The target is a single-stranded DNA-binding protein from Betaproteobacteria.

Target sequence: MIVIEVEDKPVTEKPWQRDGRSGISRSQTAYAATYDTETGKLKRYPVETRIRLGQDQAPYAPGVYILSPTSIYVGEFDALAVSPKLIGFEDFMAMVAPVIQQQKKAG

Starting nanobody, numbered sequentially along the chain: QVQLQESGGGLVQAGGSLRLSCAASGNMSSLLLIGWYRQAPGKEREFVAAISLRRNTYYADSVKGRFTISRDNAKNTVYLQMNSLKPEDTAVYYCASLVTGYWGQGTQVTVSS

Computed backbone of the complex, before any changes:
């Protein structure tokens, strides 16, 4: 489970232009509790990251989020790919409550 | 690693107040989200409240307006102020890192009629 805290800062917008087309890239600053890829241990400090927003996606409110499983998908050449999507902490707790109860009873 | 030590539990009359403390140590990532859970005899462990490193707070509906979670970053301590206590609040209260899933040994709170 990856916990992410979205900072209370304005959305960053960066214009881009390619092949005669143009648009605006949108992102937010957040801090993630991530693991060291070599040791597998939780990193000592939350790491600053950027959360990409879709063109019509409303920004995340400041607060605590979980990295959604839908952040992982199968892309080109059947390779796993990542596109970070966030679930609010309250929504996450509501979503997992039935699963936690089932795991307890199955034991 | 994270280490969590609860204190401040005890016996209190209904309508009374109690403040729980959670002394936390470990890396800062593990302290990003600290919460309180409780477990009454014969019941499942339930969420009570949580506070983030930037002091975003979250409460279970059953405690909203009565309980207040806070943190003192200088002491690395998280507090749960429990007001207007009811017999239904009787439980063992656990402090937990919601990042790592580790929690302390718990502190008993007993609310008498």

All structures here are computed, and every gain, loss or retention of binding is a prediction rather than a measurement.

## Positions 27 and 52

The binder's Asn27 rests against target Arg44, and its Ser52 hydrogen-bonds to target Glu5. What does Asn27Ala/Ser52Arg do? It is predicted to diminish binding sharply, leaving no reliable pose. Arginine may be too long to replace serine beside Glu5, though either substitution could be responsible. The starting nanobody remains the working design.

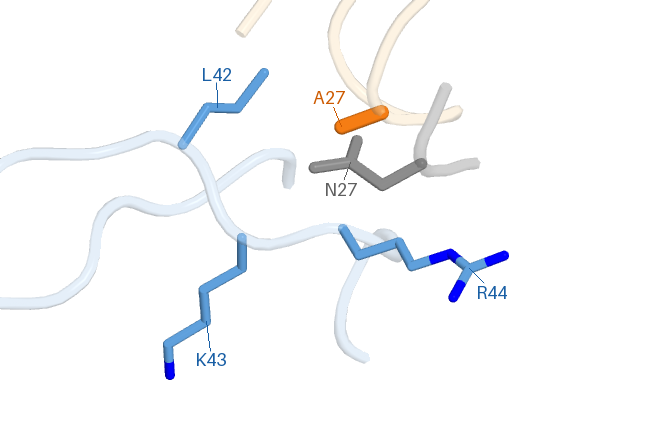
Asn27Ala near target Leu42, Lys43 and Arg44, with the old side chain gray, the new one orange and the target blue. Each close-up shows one of several predicted models, with close polar atoms joined by dashes; some don't hold up in repeat predictions, and the text doesn't count them.

## Positions 29 and 53

Ser29, in the binder's CDR1, lies against target Ala33 and Leu42, hydrogen-bonds to the backbone of Lys43 and Tyr45, and pairs main chains with Arg44. Binder Leu53 grazes target Glu5. How does Ser29Arg/Leu53Gly fare? Predicted binding diminishes steeply, and the placement becomes uncertain. Arginine may crowd serine's niche, while glycine may loosen CDR2.

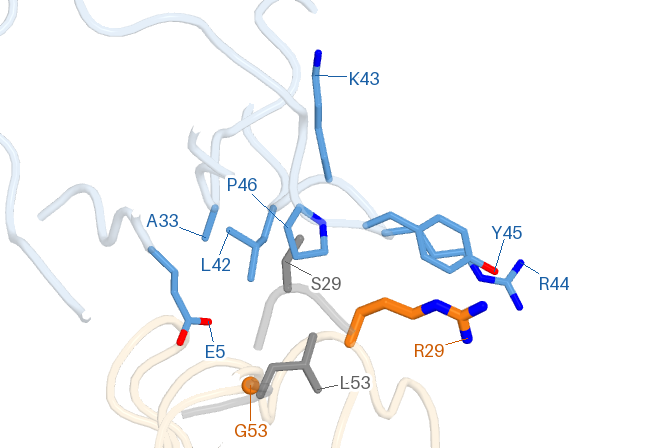
Ser29Arg/Leu53Gly with target Glu5, Ala33 and Leu42 through Pro46.

## Positions 29 and 58

Tyr58, in CDR2, hydrogen-bonds to the backbone of target Val64 and leans on Val64, Phe89 and Glu90. Can Ser29Val/Tyr58Thr cover both this patch and serine's target loop? The mutant is predicted to diminish binding severely and has no convincing pose. Valine lacks a hydroxyl and threonine lacks tyrosine's reach, so both sites may suffer.

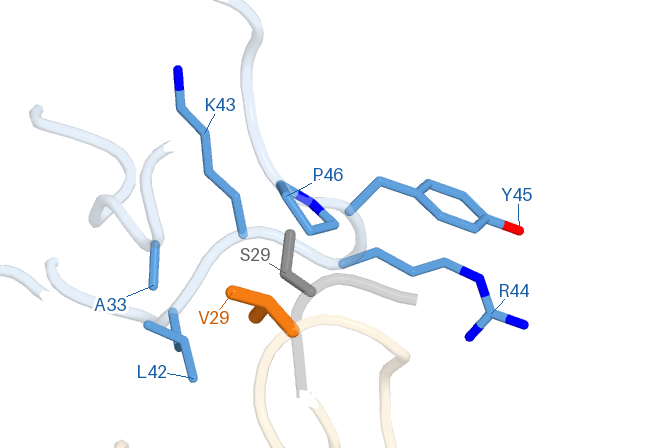
Ser29Val beside target Ala33 and Leu42 through Pro46.

## Positions 29 and 100

Binder Thr100 only brushes target Leu42, which Ser29 also touches. What follows from Ser29Gln/Thr100Glu? A large predicted loss of binding, without a dependable complex. Glutamine may be too long and glutamate unwelcome near leucine, but this mutant cannot separate the effects.

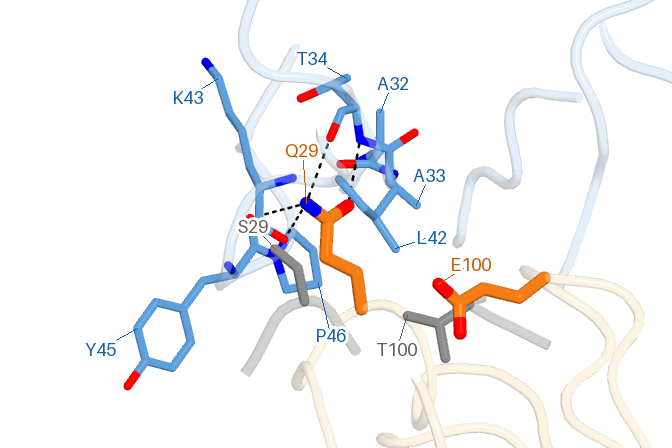
Ser29Gln/Thr100Glu near target Ala33, Leu42, Lys43 and Tyr45.

## Positions 54 and 98

Binder Arg54 forms a salt bridge with target Glu7 and touches Glu5 and Tyr31, while Leu98 in CDR3 meets target Phe89. Where does Arg54Ala/Leu98Arg lead? It is predicted to diminish binding. Ala54 offers just a backbone hydrogen bond to target Glu5, and Arg98 skims target Val3, Phe92, Met93, Val96 and Ile100. Both the lost salt bridge and a charge among hydrophobic residues are plausible costs.

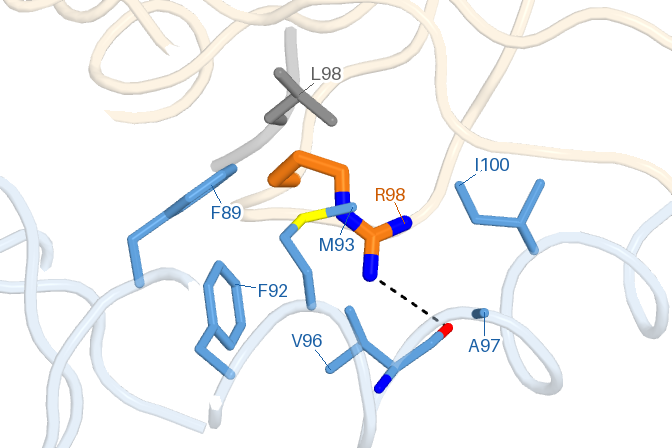
Leu98Arg facing target Phe89, Phe92, Met93, Val96 and Ile100.

## Tyrosine at 29

Ser29Tyr keeps a hydroxyl but mounts it on a ring. Can it reproduce serine's bonds to the backbone of target Lys43 and Tyr45? The substitution is predicted to diminish binding greatly, and no trustworthy pose emerges. The ring probably cannot fit so close to the target's main chain.

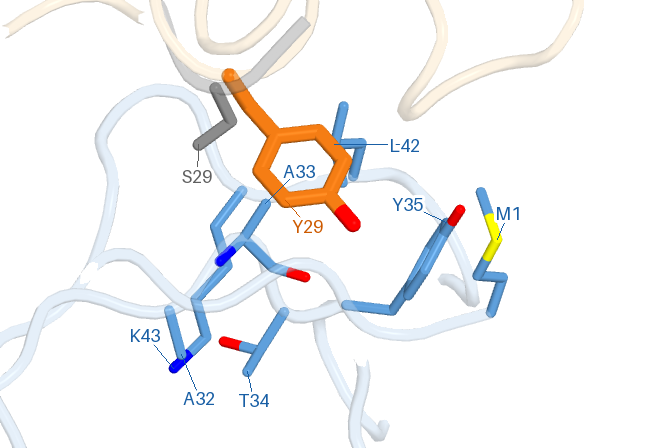
Ser29Tyr among target Ala33, Tyr35, Leu42 and Lys43.

## Positions 32 and 53

Binder Leu32 sits on target Pro46, and Leu53 lightly meets target Glu5. What happens when Leu32Asn/Leu53Arg makes both polar? Predicted binding diminishes drastically, and the model cannot settle on an arrangement. Asparagine may be a poor partner for proline's nonpolar ring, although Arg53 could also contribute.

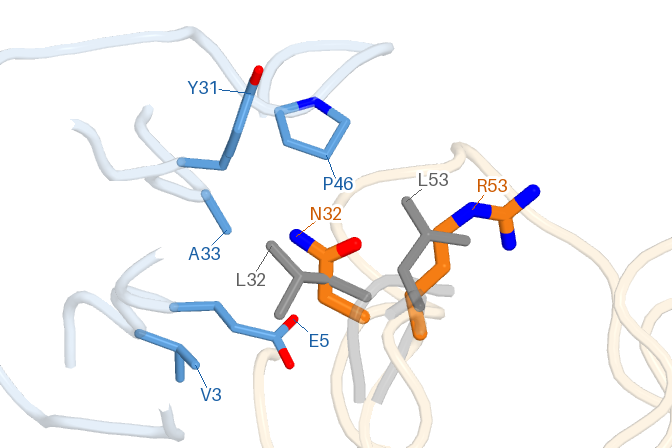
Leu32Asn/Leu53Arg near target Val3, Glu5, Tyr31 and Pro46.

## Arginine at 98

What does Leu98Arg do alone, replacing the leucine against target Phe89 while binder Arg54 stays? It is predicted to diminish binding sharply. Arg98 lies against target Phe92 instead, and this hydrophobic helix likely cannot compensate for its charge. The contacts do not explain why the mutant that included Ala54 loses less.

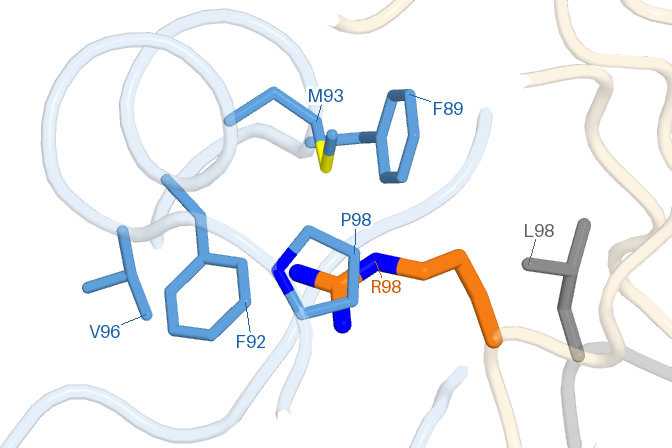
Leu98Arg beside target Phe89, Phe92, Met93 and Val96.

## Positions 27 and 56

Binder Asn56 hydrogen-bonds to target Glu5 and touches Gly63, while Asn27 contacts target Arg44. How much does Asn27Val/Asn56Gln matter? It is predicted to leave binding about the same. Val27 still meets Arg44, and Gln56 keeps Gly63 but loses the Glu5 bond. Neither asparagine appears indispensable, and the working design stays as it is.

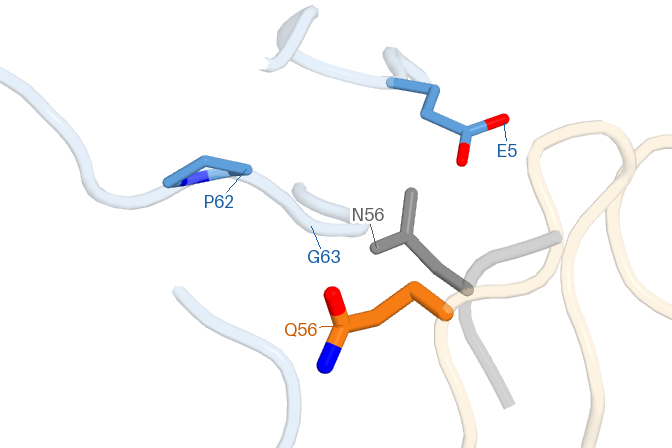
Asn56Gln with target Glu5, Pro62 and Gly63.

## Glutamine at 29

Ser29Gln, now alone, offers an amide to the target backbone at Lys43 and Tyr45. Can it stand in for serine? Binding is predicted to diminish heavily, with no credible pose. This substitution suffices for a large loss without Glu100, suggesting that hydrogen-bonding groups must also sit at the proper distance.

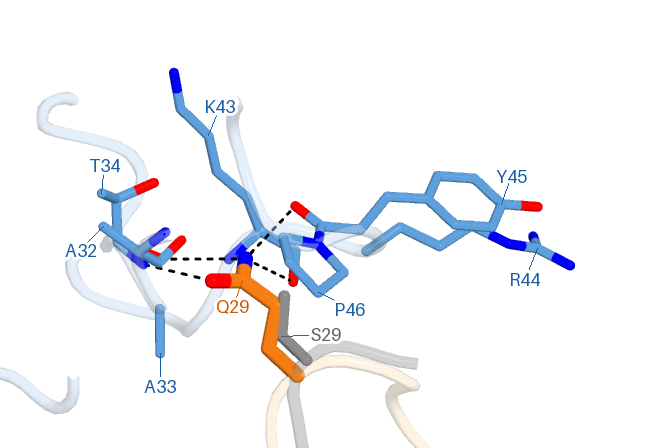
Ser29Gln near target Ala33 and Lys43 through Pro46.

## Positions 29 and 30

Binder Ser30 makes glancing contact with target Leu42, next to Ser29's backbone bonds. What comes of Ser29Asp/Ser30Phe? The pair is predicted to diminish binding strongly, and its position on the target is unresolved. Aspartate is short but cannot donate a hydrogen bond as serine does, and phenylalanine may add crowding.

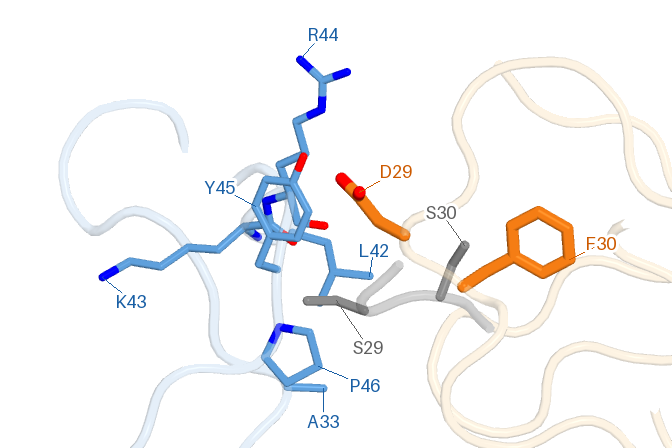
Ser29Asp/Ser30Phe with target Ala33 and Leu42 through Pro46.

## Histidine at 58

Tyr58His puts a smaller ring where tyrosine reaches target Val64, Phe89 and Glu90. How does binding respond? The substitution is predicted to diminish it. His58 retains only Phe89 and loses the hydrogen bond to Val64's backbone, so tyrosine's length and hydroxyl probably matter.

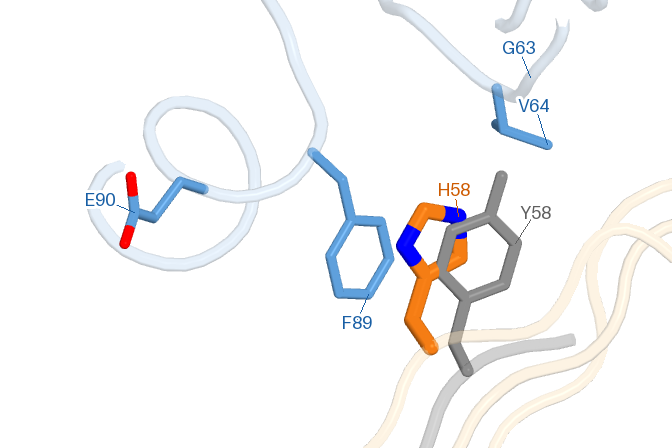
Tyr58His near target Gly63, Val64, Phe89 and Glu90.

## Glutamate at 29

Ser29 binds the backbone of a target loop bearing positively charged Lys43 and Arg44. Does Ser29Glu suit that setting? It is predicted to diminish binding greatly. Glu29 touches target Leu42 and Arg44, but the nanobody shifts and its Met28 loses the main-chain bond to Arg44. Close backbone fit apparently outweighs complementary charge.

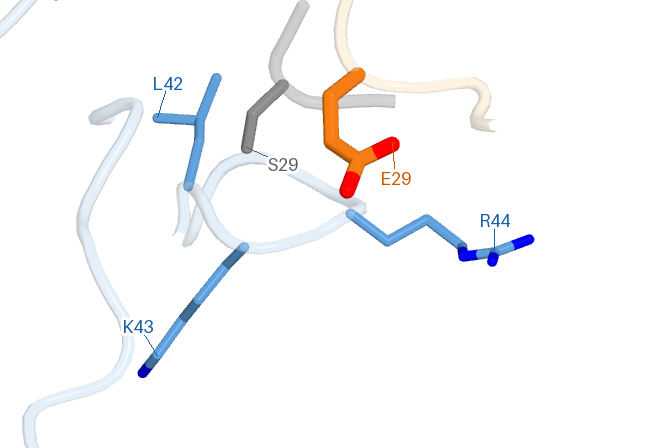
Ser29Glu beside target Leu42, Lys43 and Arg44.

## Positions 27 and 30

Binder Asn27 and Ser30 flank that backbone pairing, touching target Arg44 and, faintly, Leu42. What is the effect of Asn27Asp/Ser30Val? Predicted binding diminishes sharply. The pose moves, neither new residue holds a lasting contact, and binder Met28 parts from target Arg44 and Tyr45. Either substitution might disturb the shape of CDR1.

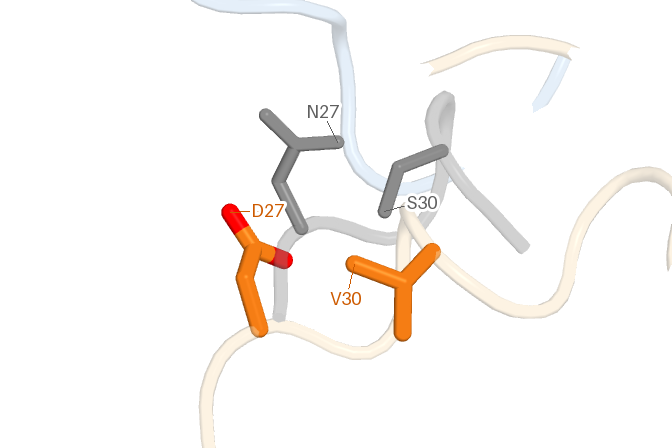
Asn27Asp/Ser30Val, with no target residue close enough to be drawn.

## Arginine at 56

Asn56Arg places a positive charge where asparagine touches target Gly63 and bonds to Glu5. Does a salt bridge follow? The mutant is predicted to diminish binding, and Arg56 contacts only Gly63. The glutamine mutant also lacked the Glu5 bond yet held level, so arginine's length or charge may be the added burden.

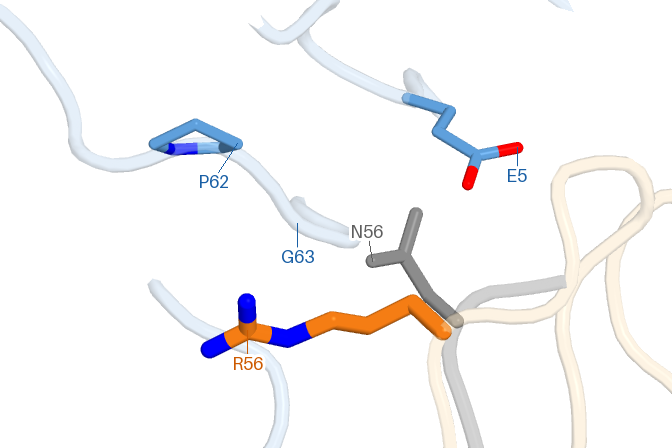
Asn56Arg with target Glu5, Pro62 and Gly63.

## Positions 30 and 56

Ser30Ala/Asn56Tyr trims the serine that grazes target Leu42 and puts a ring in place of the asparagine at target Glu5 and Gly63. How does this combination do? It is predicted to boost binding and becomes the working design. Ala30 still just brushes Leu42, while Tyr56 spreads across Glu5, Pro62 and Gly63. A flat ring plausibly suits this proline and glycine surface, though neither substitution is tested alone.

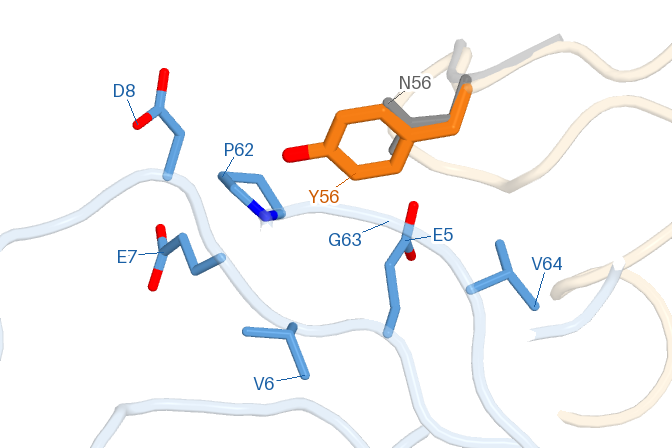
Asn56Tyr beside target Glu5 through Asp8 and Pro62 through Val64.

## Glutamate at 99

In the new working design, Val99 of CDR3 nestles against target Val3, Ala33 and Leu42. What does Val99Glu change? It is predicted to diminish binding severely. Glu99 keeps Val3 and gains a backbone hydrogen bond to target Tyr35, but binder Asn27 and Met28 lose their hold on target Arg44. A charge in this nonpolar patch seems to unsettle neighboring CDR1, so valine stays.

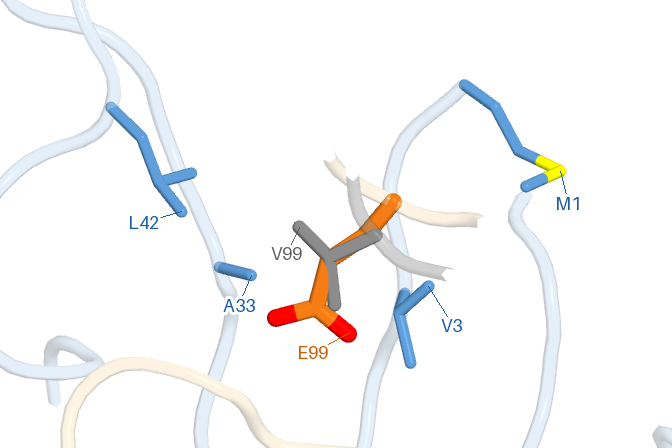
Val99Glu among target Met1, Val3, Ala33 and Leu42.

## Phenylalanine at 101

Gly101, also in CDR3, has no persistent contact with the target. Is there room for Gly101Phe? The substitution is predicted to boost binding and is carried forward. Phe101 lies against target Met1, Val96 and Ile100, and the binder's framework residues Tyr37 and Trp103 join it at Ile100. The ring likely fills vacant hydrophobic space, outweighing the contacts that binder Leu33 and Leu98 lose with target Phe89.

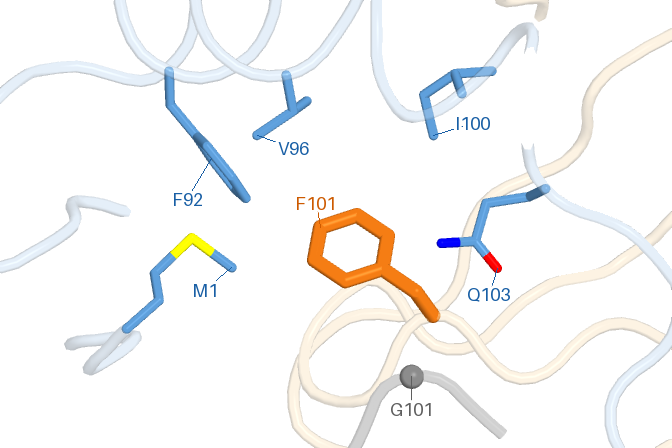
Gly101Phe with target Met1, Phe92, Val96 and Ile100.

## What the predictions favor

The best design carries Ser30Ala/Asn56Tyr/Gly101Phe. Its interface is modelled with confidence, and it is predicted to bind far better than the starting nanobody.

Final sequence: QVQLQESGGGLVQAGGSLRLSCAASGNMSALLLIGWYRQAPGKEREFVAAISLRRYTYYADSVKGRFTISRDNAKNTVYLQMNSLKPEDTAVYYCASLVTFYWGQGTQVTVSS

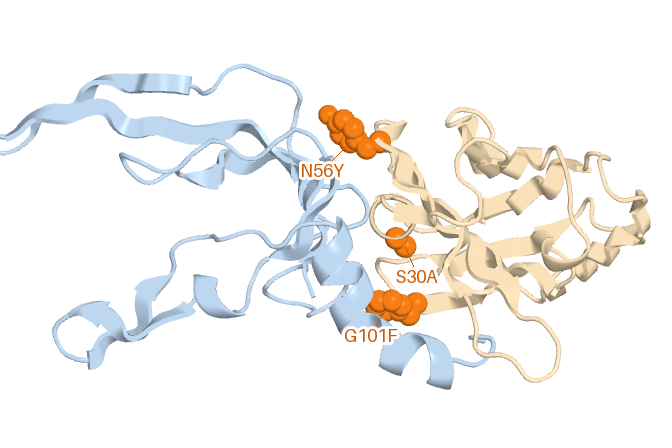
The final complex, with the target pale blue, the binder pale orange and the changed side chains as orange spheres.

At the target loop from Leu42 to Pro46, the predictions favor close backbone pairing through binder Met28 and Ser29, with Leu32 on the proline. Every mutant replacing Ser29 fares much worse, which argues for keeping its small hydroxyl side chain. Position 27 can take valine and position 30 alanine, at least in the combinations tried.

Around target Glu5 and Pro62 through Val64, they favor tyrosines at binder positions 56 and 58, both of which hydrogen-bond to target backbone in the final model, alongside the retained Ser52 and Arg54. Arginine at 56 and histidine at 58 are best avoided.

Across target Met1, Val3, Leu42 and the helical face from Phe89 to Ile100, they favor hydrophobic CDR3 side chains: Leu98, Val99 and an aromatic Phe101. Keep charges away from 98 and 99, and do not assume that an opposite charge nearby will yield a salt bridge.